Designing a minibinder for a UDP-glucose/GDP-mannose dehydrogenase domain

A binder for this site must cover greasy side chains spread over helices, strands and loops while accommodating the charged groups among them. Burying hydrocarbon is generally favorable, but stripping water from a charge is costly unless a partner replaces it. The target was a UDP-glucose/GDP-mannose dehydrogenase C-terminal domain-containing protein from Bacillales, and the binder was a three-helix protein of 63 residues. All structures and binding effects were computed rather than measured, and may be mistaken.

Target sequence: MILKGKTISVLGLAFKPNTNDMRSAPALDIIPMLRELGAFVKAYDPIAYVEAERELGPQAIFGNDLYETVKDTDACLILTEWDDVQKMDKDQIKQLLRSPIVIDGRNLFDPAEMKERGFIYQSIGRPSVWEAELVSKAQ

Starting binder: MELTKEEIGLLYVLVYFAGKQGMNDDPSSKEIKKLFKKIIYYAKNTDDPEKFREYFEEFKKLI

Predicted structure:
């Protein structure tokens, strides 16, 4: 299990913001997979955290405090474009993470700004992102 | 302590694949699903890290 001993924070559990609707939410797939790969999971959603706990049971520590969820985790995944997540204090997030790694499934942030702030930041949906040395064998 | 490049790449693959399954607009190819399953298999069975990297490189070519 490649993620054994790692703790992953997940920001956003609802399918989309301003609802507690978990139907087809990426978190329903990702959280069990992270567990199967050996990771511990902390998960945040300002509204859906109760519904997520019912769906996923003990597979994560669920909460409605974004900064507490990120605290002492090895990487952060963003799955729902909540306003609180968009407006989060990036300097505080960087301090709370064990390593400043953010995988952004909703493309909320400017990659150049995140890099300047010292994050390892990857956003979904851009083939040129894969040419980055971080996730490929460079030649 | 720190995540390796391979572990970071795996997190990307998980988010990418779950996003595609949760959205109606992107036709998933049969090849992308096949590669995802192989990547997960070798992420769970770490005896052959070279196979993990090989399938991850193939995945990157298709997206």
């Amino acid at each position: 299990m490649i993620l054994k001993g790692k703790t992953i924070s997940v920001l956003g559990l609802a399918f989309k913001p301003n609802t507690n609707d978990m139907r087809s939410a990426p978190a329903l797939d990702i959280i069990p997979m992270l567990r199967e790969l050996g990771a511990f999971v902390k998960a945040y959603d300002p509204i859906a955290y109760v519904e997520a706990e019912r769906e996923l049971g003990p597979q994560a520590i669920f909460g409605n405090d974004l900064y507490e969820t990120v605290k002492d985790t090895d990487a952060c995944l963003i799955l729902t474009e909540w306003d609180d997540v968009q407006k989060m204090d990036k300097d505080q997030i960087k301090q709370l993470l064990r390593s400043p790694i953010v995988i952004d499934g909703r493309n909320l942030f400017d990659p150049a700004e995140m890099k300047e702030r010292g994050f390892i930041y990857q956003s979904i949906g851009r083939p040129s992102v894969w040419e980055a040395e971080l996730v490929s064998k460079a030649q | 302590m720190e995540l390796t490049k391979e572990e970071i790449g795996l997190l990307y693959v998980l988010v990418y694949f779950a996003g595609k399954q949760g959205m109606n607009d992107d036709p998933s190819s049969k090849e992308i699903k096949k590669l995802f399953k192989k990547i997960i298999y070798y992420a769970k069975n770490t005896d052959d890290p070279e196979k993990f990297r090989e399938y991850f490189e193939e995945f990157k070519k298709l997206i």

Each design was made from, and compared with, the best design so far. Residues belong to the binder unless assigned to the target.

Design 1. Swapping glycine 9 to lysine, leucine 14 to isoleucine and glycine 19 to glutamate left computed binding about level. Along the first helix, Lys9 reached target Trp130 and Glu19 formed a salt bridge with target Arg106. Ile14 kept target Met33 but traded Leu34 and Leu37 for Ile30. The new contacts brought no net benefit, and the starting design was retained.

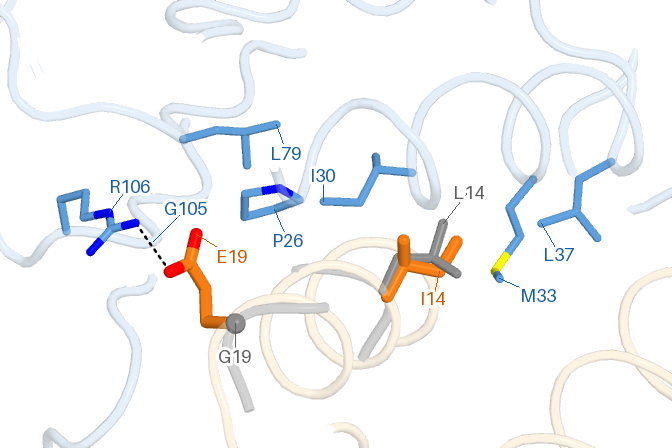
Leucine 14 to isoleucine and glycine 19 to glutamate near target Ile30, Met33 and Arg106, with old side chains gray, new ones orange and target residues blue. Dashes in these pictures mark polar contacts in a single prediction; the description keeps to bonds found in a majority of the models.

Design 2. With glutamate 7 to glutamine, phenylalanine 59 to methionine and isoleucine 63 to arginine, predicted binding was far weaker. Glu7 had rested against target Ile2 and Leu3, and Ile63 against target Trp130, while Phe59 had no regular partner. The variant could not be placed reliably, so contacts offered no explanation.

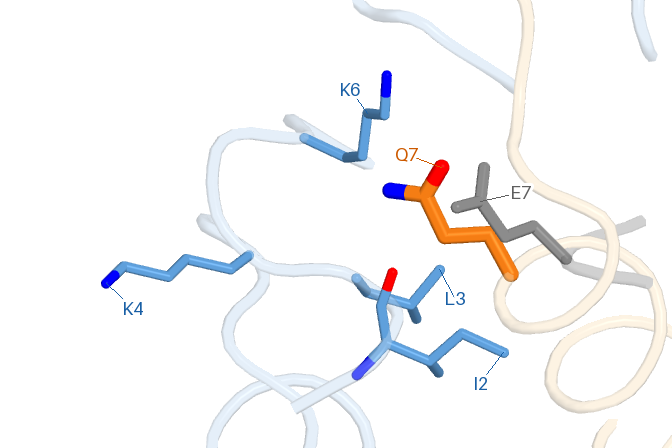
Glutamate 7 to glutamine, overlaid on the earlier pose, near target Ile2, Leu3 and Lys6.

Design 3. The calculation strongly disfavored leucine 11 to phenylalanine, glycine 22 to alanine and alanine 43 to isoleucine. No dependable binding position emerged. Leu11 had lain against target Ile8 and Leu77, and Ala43, in the second helix, had shared a backbone hydrogen bond with target Ile2. Larger side chains may have crowded either spot.

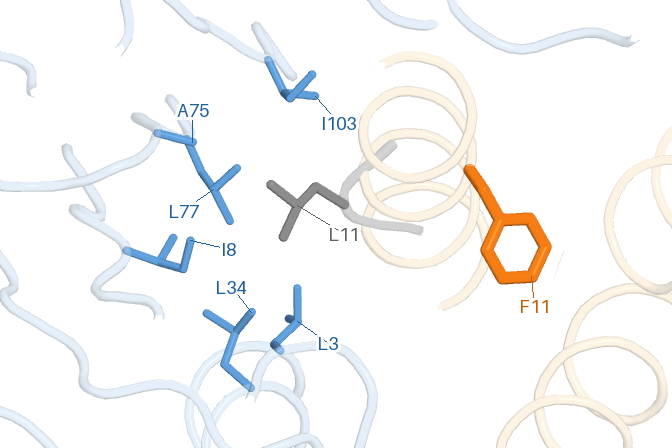
Leucine 11 to phenylalanine, overlaid on the earlier pose, near target Ile8 and Leu77.

Design 4. A design carrying leucine 11 to valine, glutamine 21 to aspartate and phenylalanine 59 to tyrosine ranked far worse. Its placement, too, was uncertain. Valine may have fallen short of the target strands that leucine reached, and Asp21 put a negative charge where glutamine had grazed target Asp29.

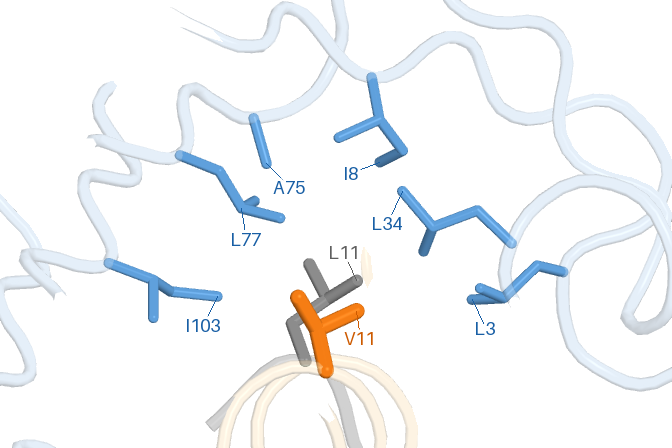
Leucine 11 to valine near target Ile8 and Leu77.

Design 5. After leucine 3 to glutamate, tyrosine 12 to isoleucine and glutamate 57 to histidine, computed binding went down. The binder shifted, and position 3, in its opening loop, let go of target Lys6, Asp74 and Ile101. A carboxylate probably suited that partly greasy, partly acidic spot poorly. Ile12 kept target Gln122 and gained Ile103, but lost the tyrosine's reach to Ile124 and Trp130. Position 57 remained without a partner.

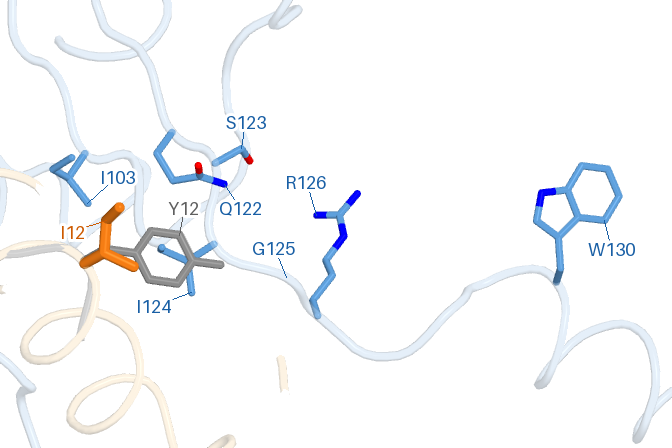
Tyrosine 12 to isoleucine near target Ile103, Gln122, Ile124 and Trp130.

Design 6. The combination of glutamate 7 to methionine, alanine 18 to isoleucine and glutamate 57 to glutamine was inferior by the score. Met7 held target Leu3 but not Ile2, and Gln57 made no lasting contact. Ile18 added target Asp29 to Pro26 and Ile30, while Val15 lost target Ile124. Extra bulk at 18 may have nudged the first helix.

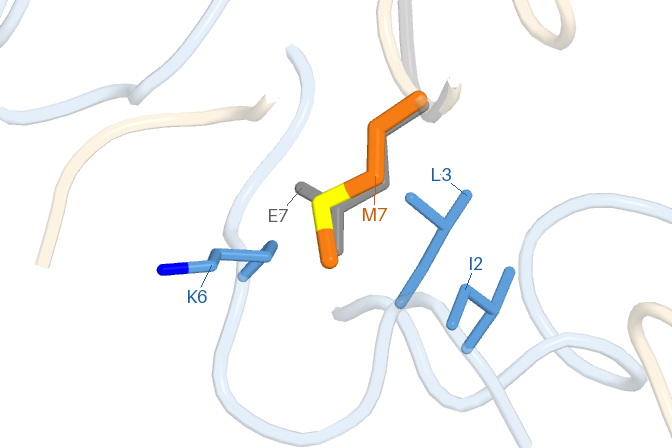
Glutamate 7 to methionine near target Ile2, Leu3 and Lys6.

Design 7. Predicted binding was stronger with glutamate 2 to threonine, isoleucine 40 to methionine and lysine 60 to methionine. Glu2 had only brushed the target, whereas Thr2 made backbone hydrogen bonds with target Lys6 and Ser99 and further hydrogen bonds with Asp74 and Ser99. A small hydroxyl plausibly suited this polar edge. Flexible Met40 covered target Met33 and Leu37, where isoleucine had just grazed Leu37, while position 60 lost target Trp130. The credit could not be divided, and all three swaps were carried forward.

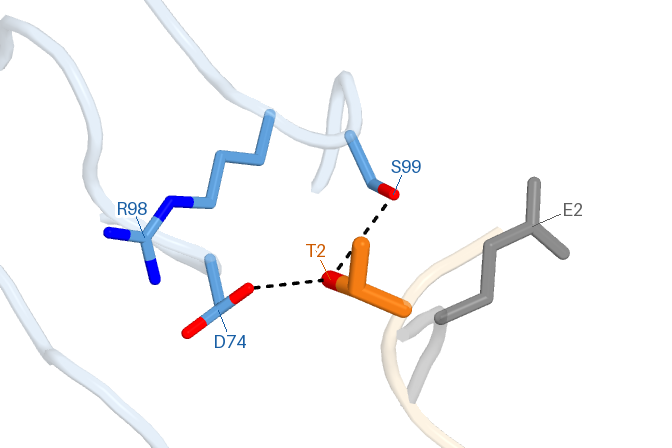
Glutamate 2 to threonine near target Asp74, Arg98 and Ser99.

Design 8. Introducing leucine 10 to lysine, leucine 11 to phenylalanine and phenylalanine 36 to tyrosine sent computed binding sharply down. No trustworthy complex was obtained. Lys10 brought a charge to a position that had touched target Ile2, Leu3 and Leu37, and Tyr36 added a hydroxyl to the ring that had covered target Met33. As in designs 3 and 4, losing Leu11 was a suspect, though never the only one.

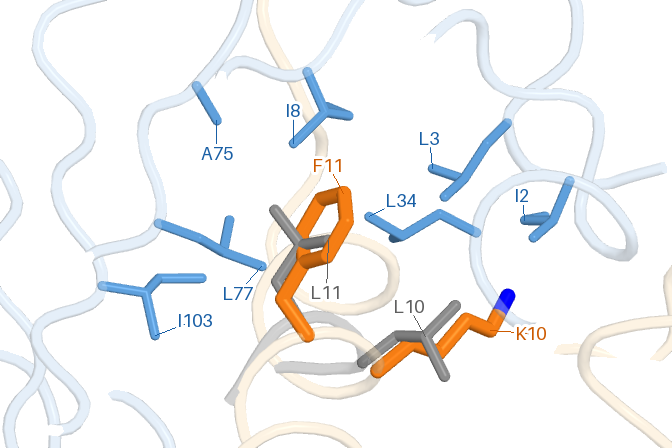
Leucine 10 to lysine and leucine 11 to phenylalanine near target Leu3, Ile8 and Leu77.

Design 9. The calculation favored leucine 14 to isoleucine, glycine 19 to glutamate and glycine 22 to lysine. Ile14 lay against target Ile30 and Met33, and Glu19 met target Pro26. In the loop after the first helix, where glycine had made no contact, Lys22 formed a salt bridge with target Asp29. The first two swaps had brought no gain in design 1, which pointed toward Lys22, but other differences between the designs left this unproven. This became the best design so far.

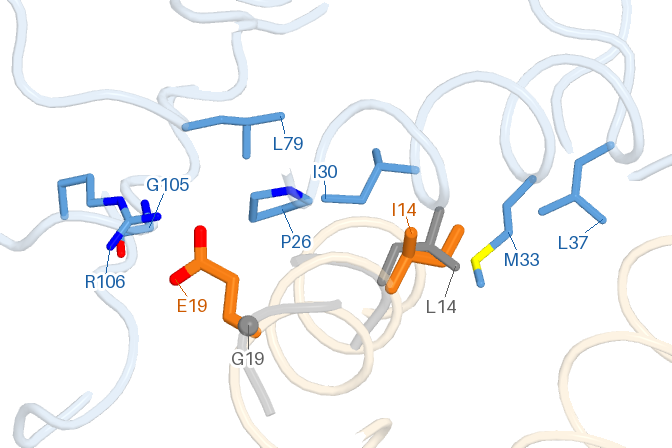
Leucine 14 to isoleucine and glycine 19 to glutamate near target Pro26, Ile30 and Met33.

Design 10. With leucine 3 to phenylalanine, glutamate 7 to serine and tyrosine 16 to phenylalanine, the binder ranked worse. Phe3 spread onto target Leu3, Ile8 and Ala75, Ser7 hydrogen-bonded to the backbone of target Ile2, and Phe16 kept target Ile124. However, Thr2 lost its bond to target Asp74, and Met1 left target Ile101 and Ile120. The larger ring may have displaced its neighbors.

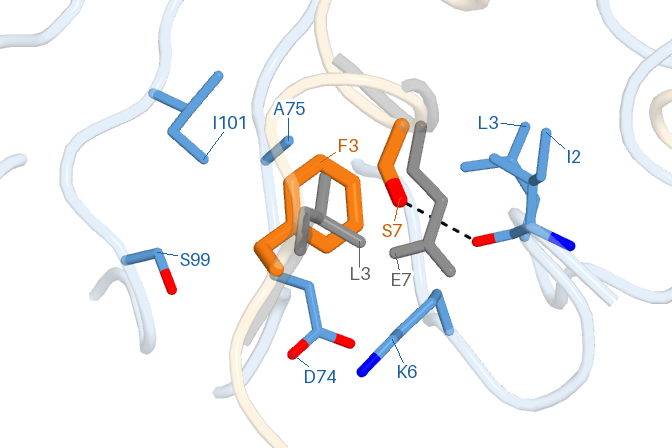
Leucine 3 to phenylalanine and glutamate 7 to serine near target Ile2, Lys6, Asp74 and Ile101.

Design 11. Changing threonine 2 to glutamate, tyrosine 12 to tryptophan and threonine 46 to glycine made little difference to predicted binding. The hydrogen bonds at position 2 vanished, as did the contacts of position 46 with target Met1 and Ile2. Trp12 covered target Ile103, Ile124, Pro127 and Trp130 and bonded to the backbone of target Ser123, perhaps offsetting those losses. The swaps were not kept.

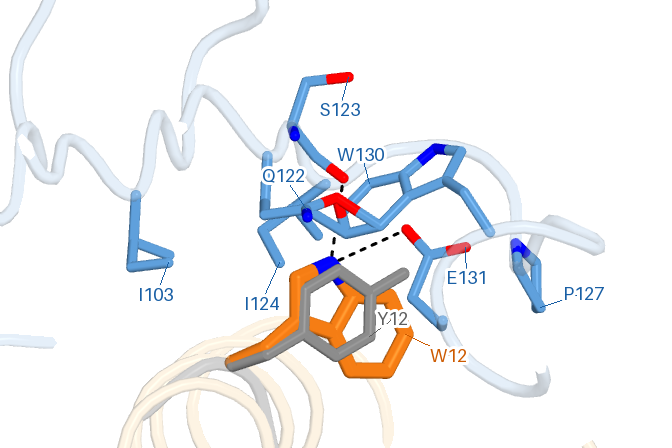
Tyrosine 12 to tryptophan near target Ile103, Ser123, Pro127 and Trp130.

Design 12. The swaps leucine 3 to glutamate, tyrosine 16 to isoleucine and methionine 40 to glycine were far inferior by the score. Ile16 still touched target Ile124, but Glu3 again found no partner, and Thr2 lost bonds to target Lys6 and Asp74. Gly40 gave up target Met33 and only skimmed Leu37. Removing hydrocarbon from two separate patches was a likely cause.

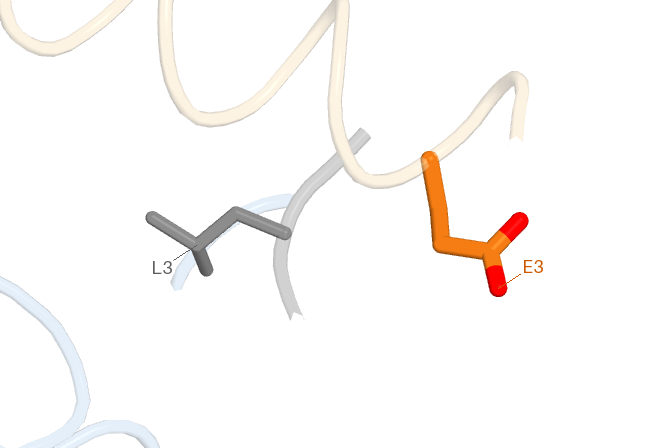
Leucine 3 to glutamate, with the earlier binder overlaid on the new pose and no target residue near enough to draw.

Design 13. Computed binding fell steeply with isoleucine 8 to leucine, valine 15 to serine and alanine 18 to tyrosine. Leu8 kept target Trp130 but exchanged Ile101 and Ile120 for Leu134. Ser15 retained only target Ile124, abandoning Leu77, Leu79 and Ile103, where a small polar group was probably a poor substitute for valine. Tyr18 added target Asp29, while Glu19 lost target Pro26.

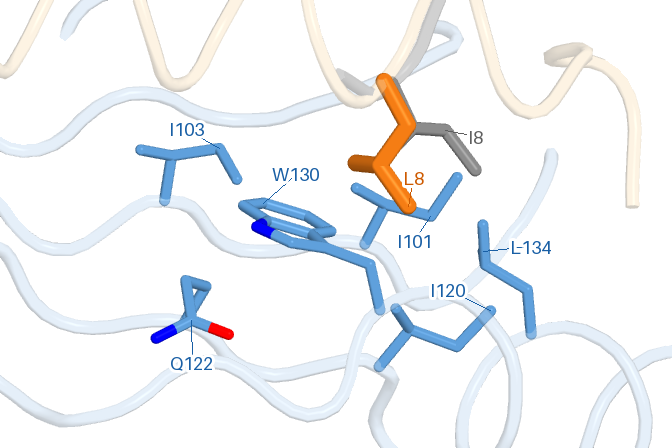
Isoleucine 8 to leucine near target Ile101, Ile120, Trp130 and Leu134.

Design 14. Replacing isoleucine 14 with alanine, together with glutamate 19 to tryptophan and phenylalanine 56 to arginine, gave weaker predicted binding. Ala14 scarcely reached target Ile30 and Met33, and Arg56, in the third helix, lost target Trp130. Trp19 added target Arg106 to Pro26, apparently too little to repay the lost nonpolar cover.

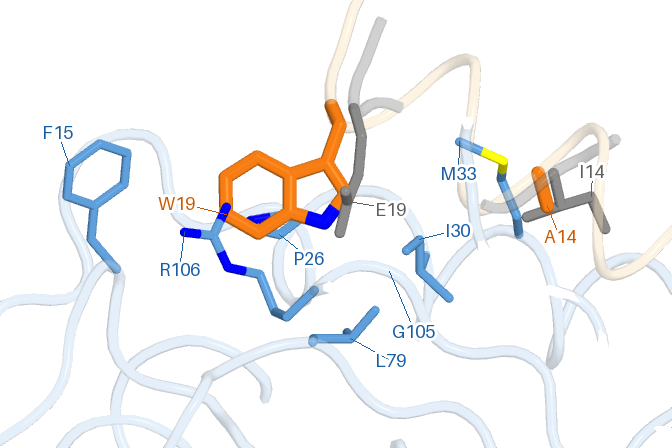
Isoleucine 14 to alanine and glutamate 19 to tryptophan near target Pro26, Ile30, Met33 and Arg106.

Design 15. With isoleucine 14 to asparagine, glutamate 19 to leucine and lysine 20 to arginine, the design ranked much worse. Asn14 lost target Ile30 and set an amide against Met33, a poor hydrogen-bonding partner. Leu19 touched target Pro26 and Gly105, while Arg20 and Val15 drew away from target Ile124. Together with design 14, this suggested that position 14 needed a sizable hydrophobic group.

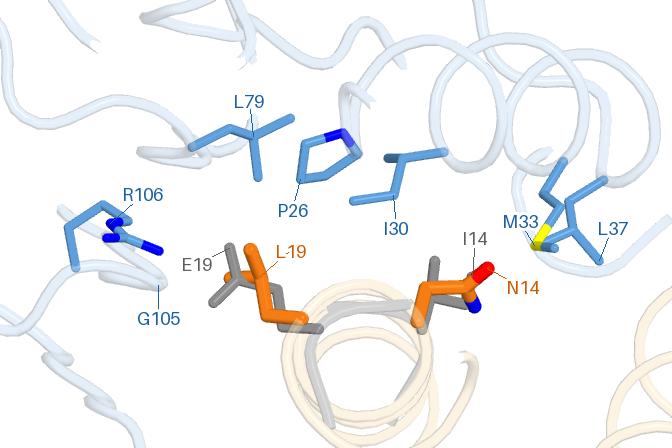
Isoleucine 14 to asparagine and glutamate 19 to leucine near target Pro26, Ile30, Met33 and Gly105.

Design 16. The calculation was essentially indifferent to lysine 5 to phenylalanine, glutamate 7 to tryptophan and lysine 20 to valine. Phe5 gained target Leu134, and Trp7 stretched across target Leu3, Lys6, Asp74, Ala75 and Ile101. Meanwhile Val20 hardly reached target Ile124, Met1 lost its packing, and Thr2 lost its backbone bond to target Lys6. Gains and losses seemingly canceled, and design 9 was retained.

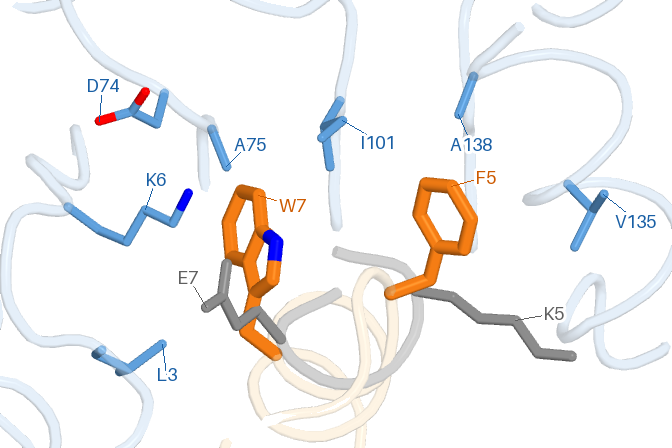
Lysine 5 to phenylalanine and glutamate 7 to tryptophan near target Leu3, Lys6, Asp74 and Ile101.

Design 17. Predicted binding weakened with glutamate 7 to phenylalanine, leucine 10 to isoleucine and phenylalanine 36 to tryptophan. Phe7 covered much the same patch as Trp7 had, with the same losses at Met1 and Thr2, suggesting that a ring here competed with the binder's opening loop. Ile10 added target Ile2 and Leu3, and Trp36 kept target Met33. The contacts did not explain why this fared worse than design 16.

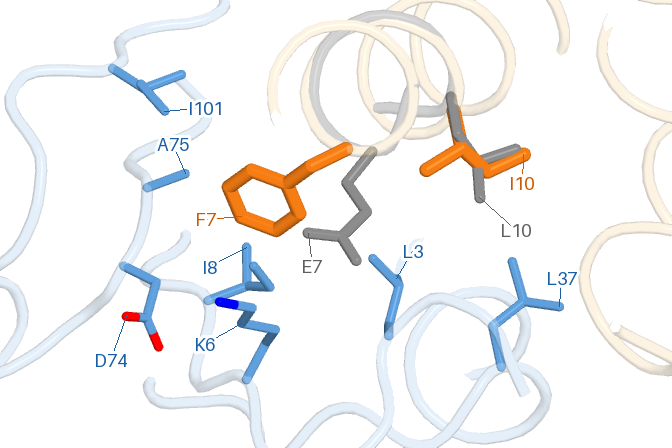
Glutamate 7 to phenylalanine and leucine 10 to isoleucine near target Leu3, Lys6, Leu37 and Ile101.

Design 18. The set of glutamate 7 to aspartate, phenylalanine 36 to glycine and methionine 40 to isoleucine was heavily disfavored by the calculation. The shorter Asp7 lost target Ile2, Gly36 lost target Met33, and Ile40 lost target Leu37. Lys22 also stopped packing against target Asp29. Glycine may have both uncovered the target's helix and loosened the binder's own.

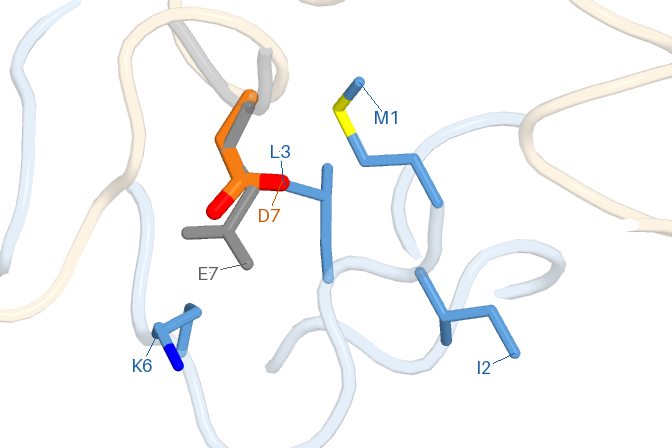
Glutamate 7 to aspartate near target Met1, Ile2, Leu3 and Lys6.

Design 9 was the best overall, ranking far better than the start, with a confidently modelled interface. It carried Thr2, Ile14, Glu19, Lys22, Met40 and Met60, the last of which touched target Trp130 in the final model.

Final binder: MTLTKEEIGLLYVIVYFAEKQKMNDDPSSKEIKKLFKKIMYYAKNTDDPEKFREYFEEFMKLI

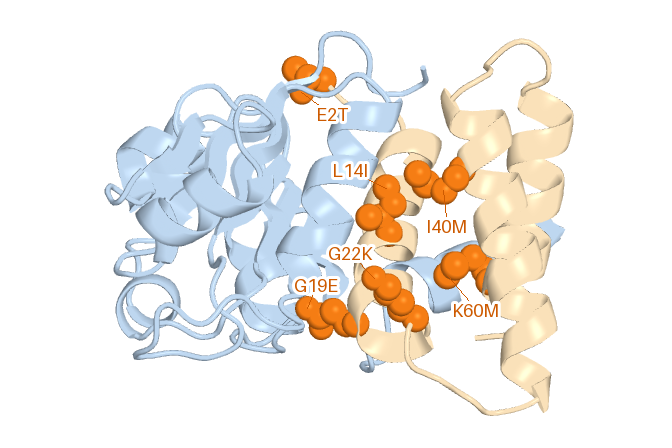
The final complex, with the target pale blue, the binder pale orange and side chains that differ from the start as orange spheres.

Because swaps always came in groups, the lessons for single positions remained inferences. The predictions favored a hydrophobic first helix, with Ile8, Leu11 and Val15 against the target's strands, Leu10 on target Leu37, and isoleucine or leucine at 14 on target Met33. Phe36 and Met40 completed the cover of that target helix, while an aromatic residue at 12, with Phe56, met target Trp130. At the edges, the predictions favored Leu3 on target Ile101, a small hydrogen-bonding residue at 2 beside target Asp74 and Ser99, and a positive charge at 22 opposite target Asp29. They disfavored designs that put charged or polar groups at 3, 10, 14 or 15, resized Leu11, enlarged Ala18, or cut 36 or 40 back to glycine. Large rings at 3 or 7 widened local contact but brought no predicted gain.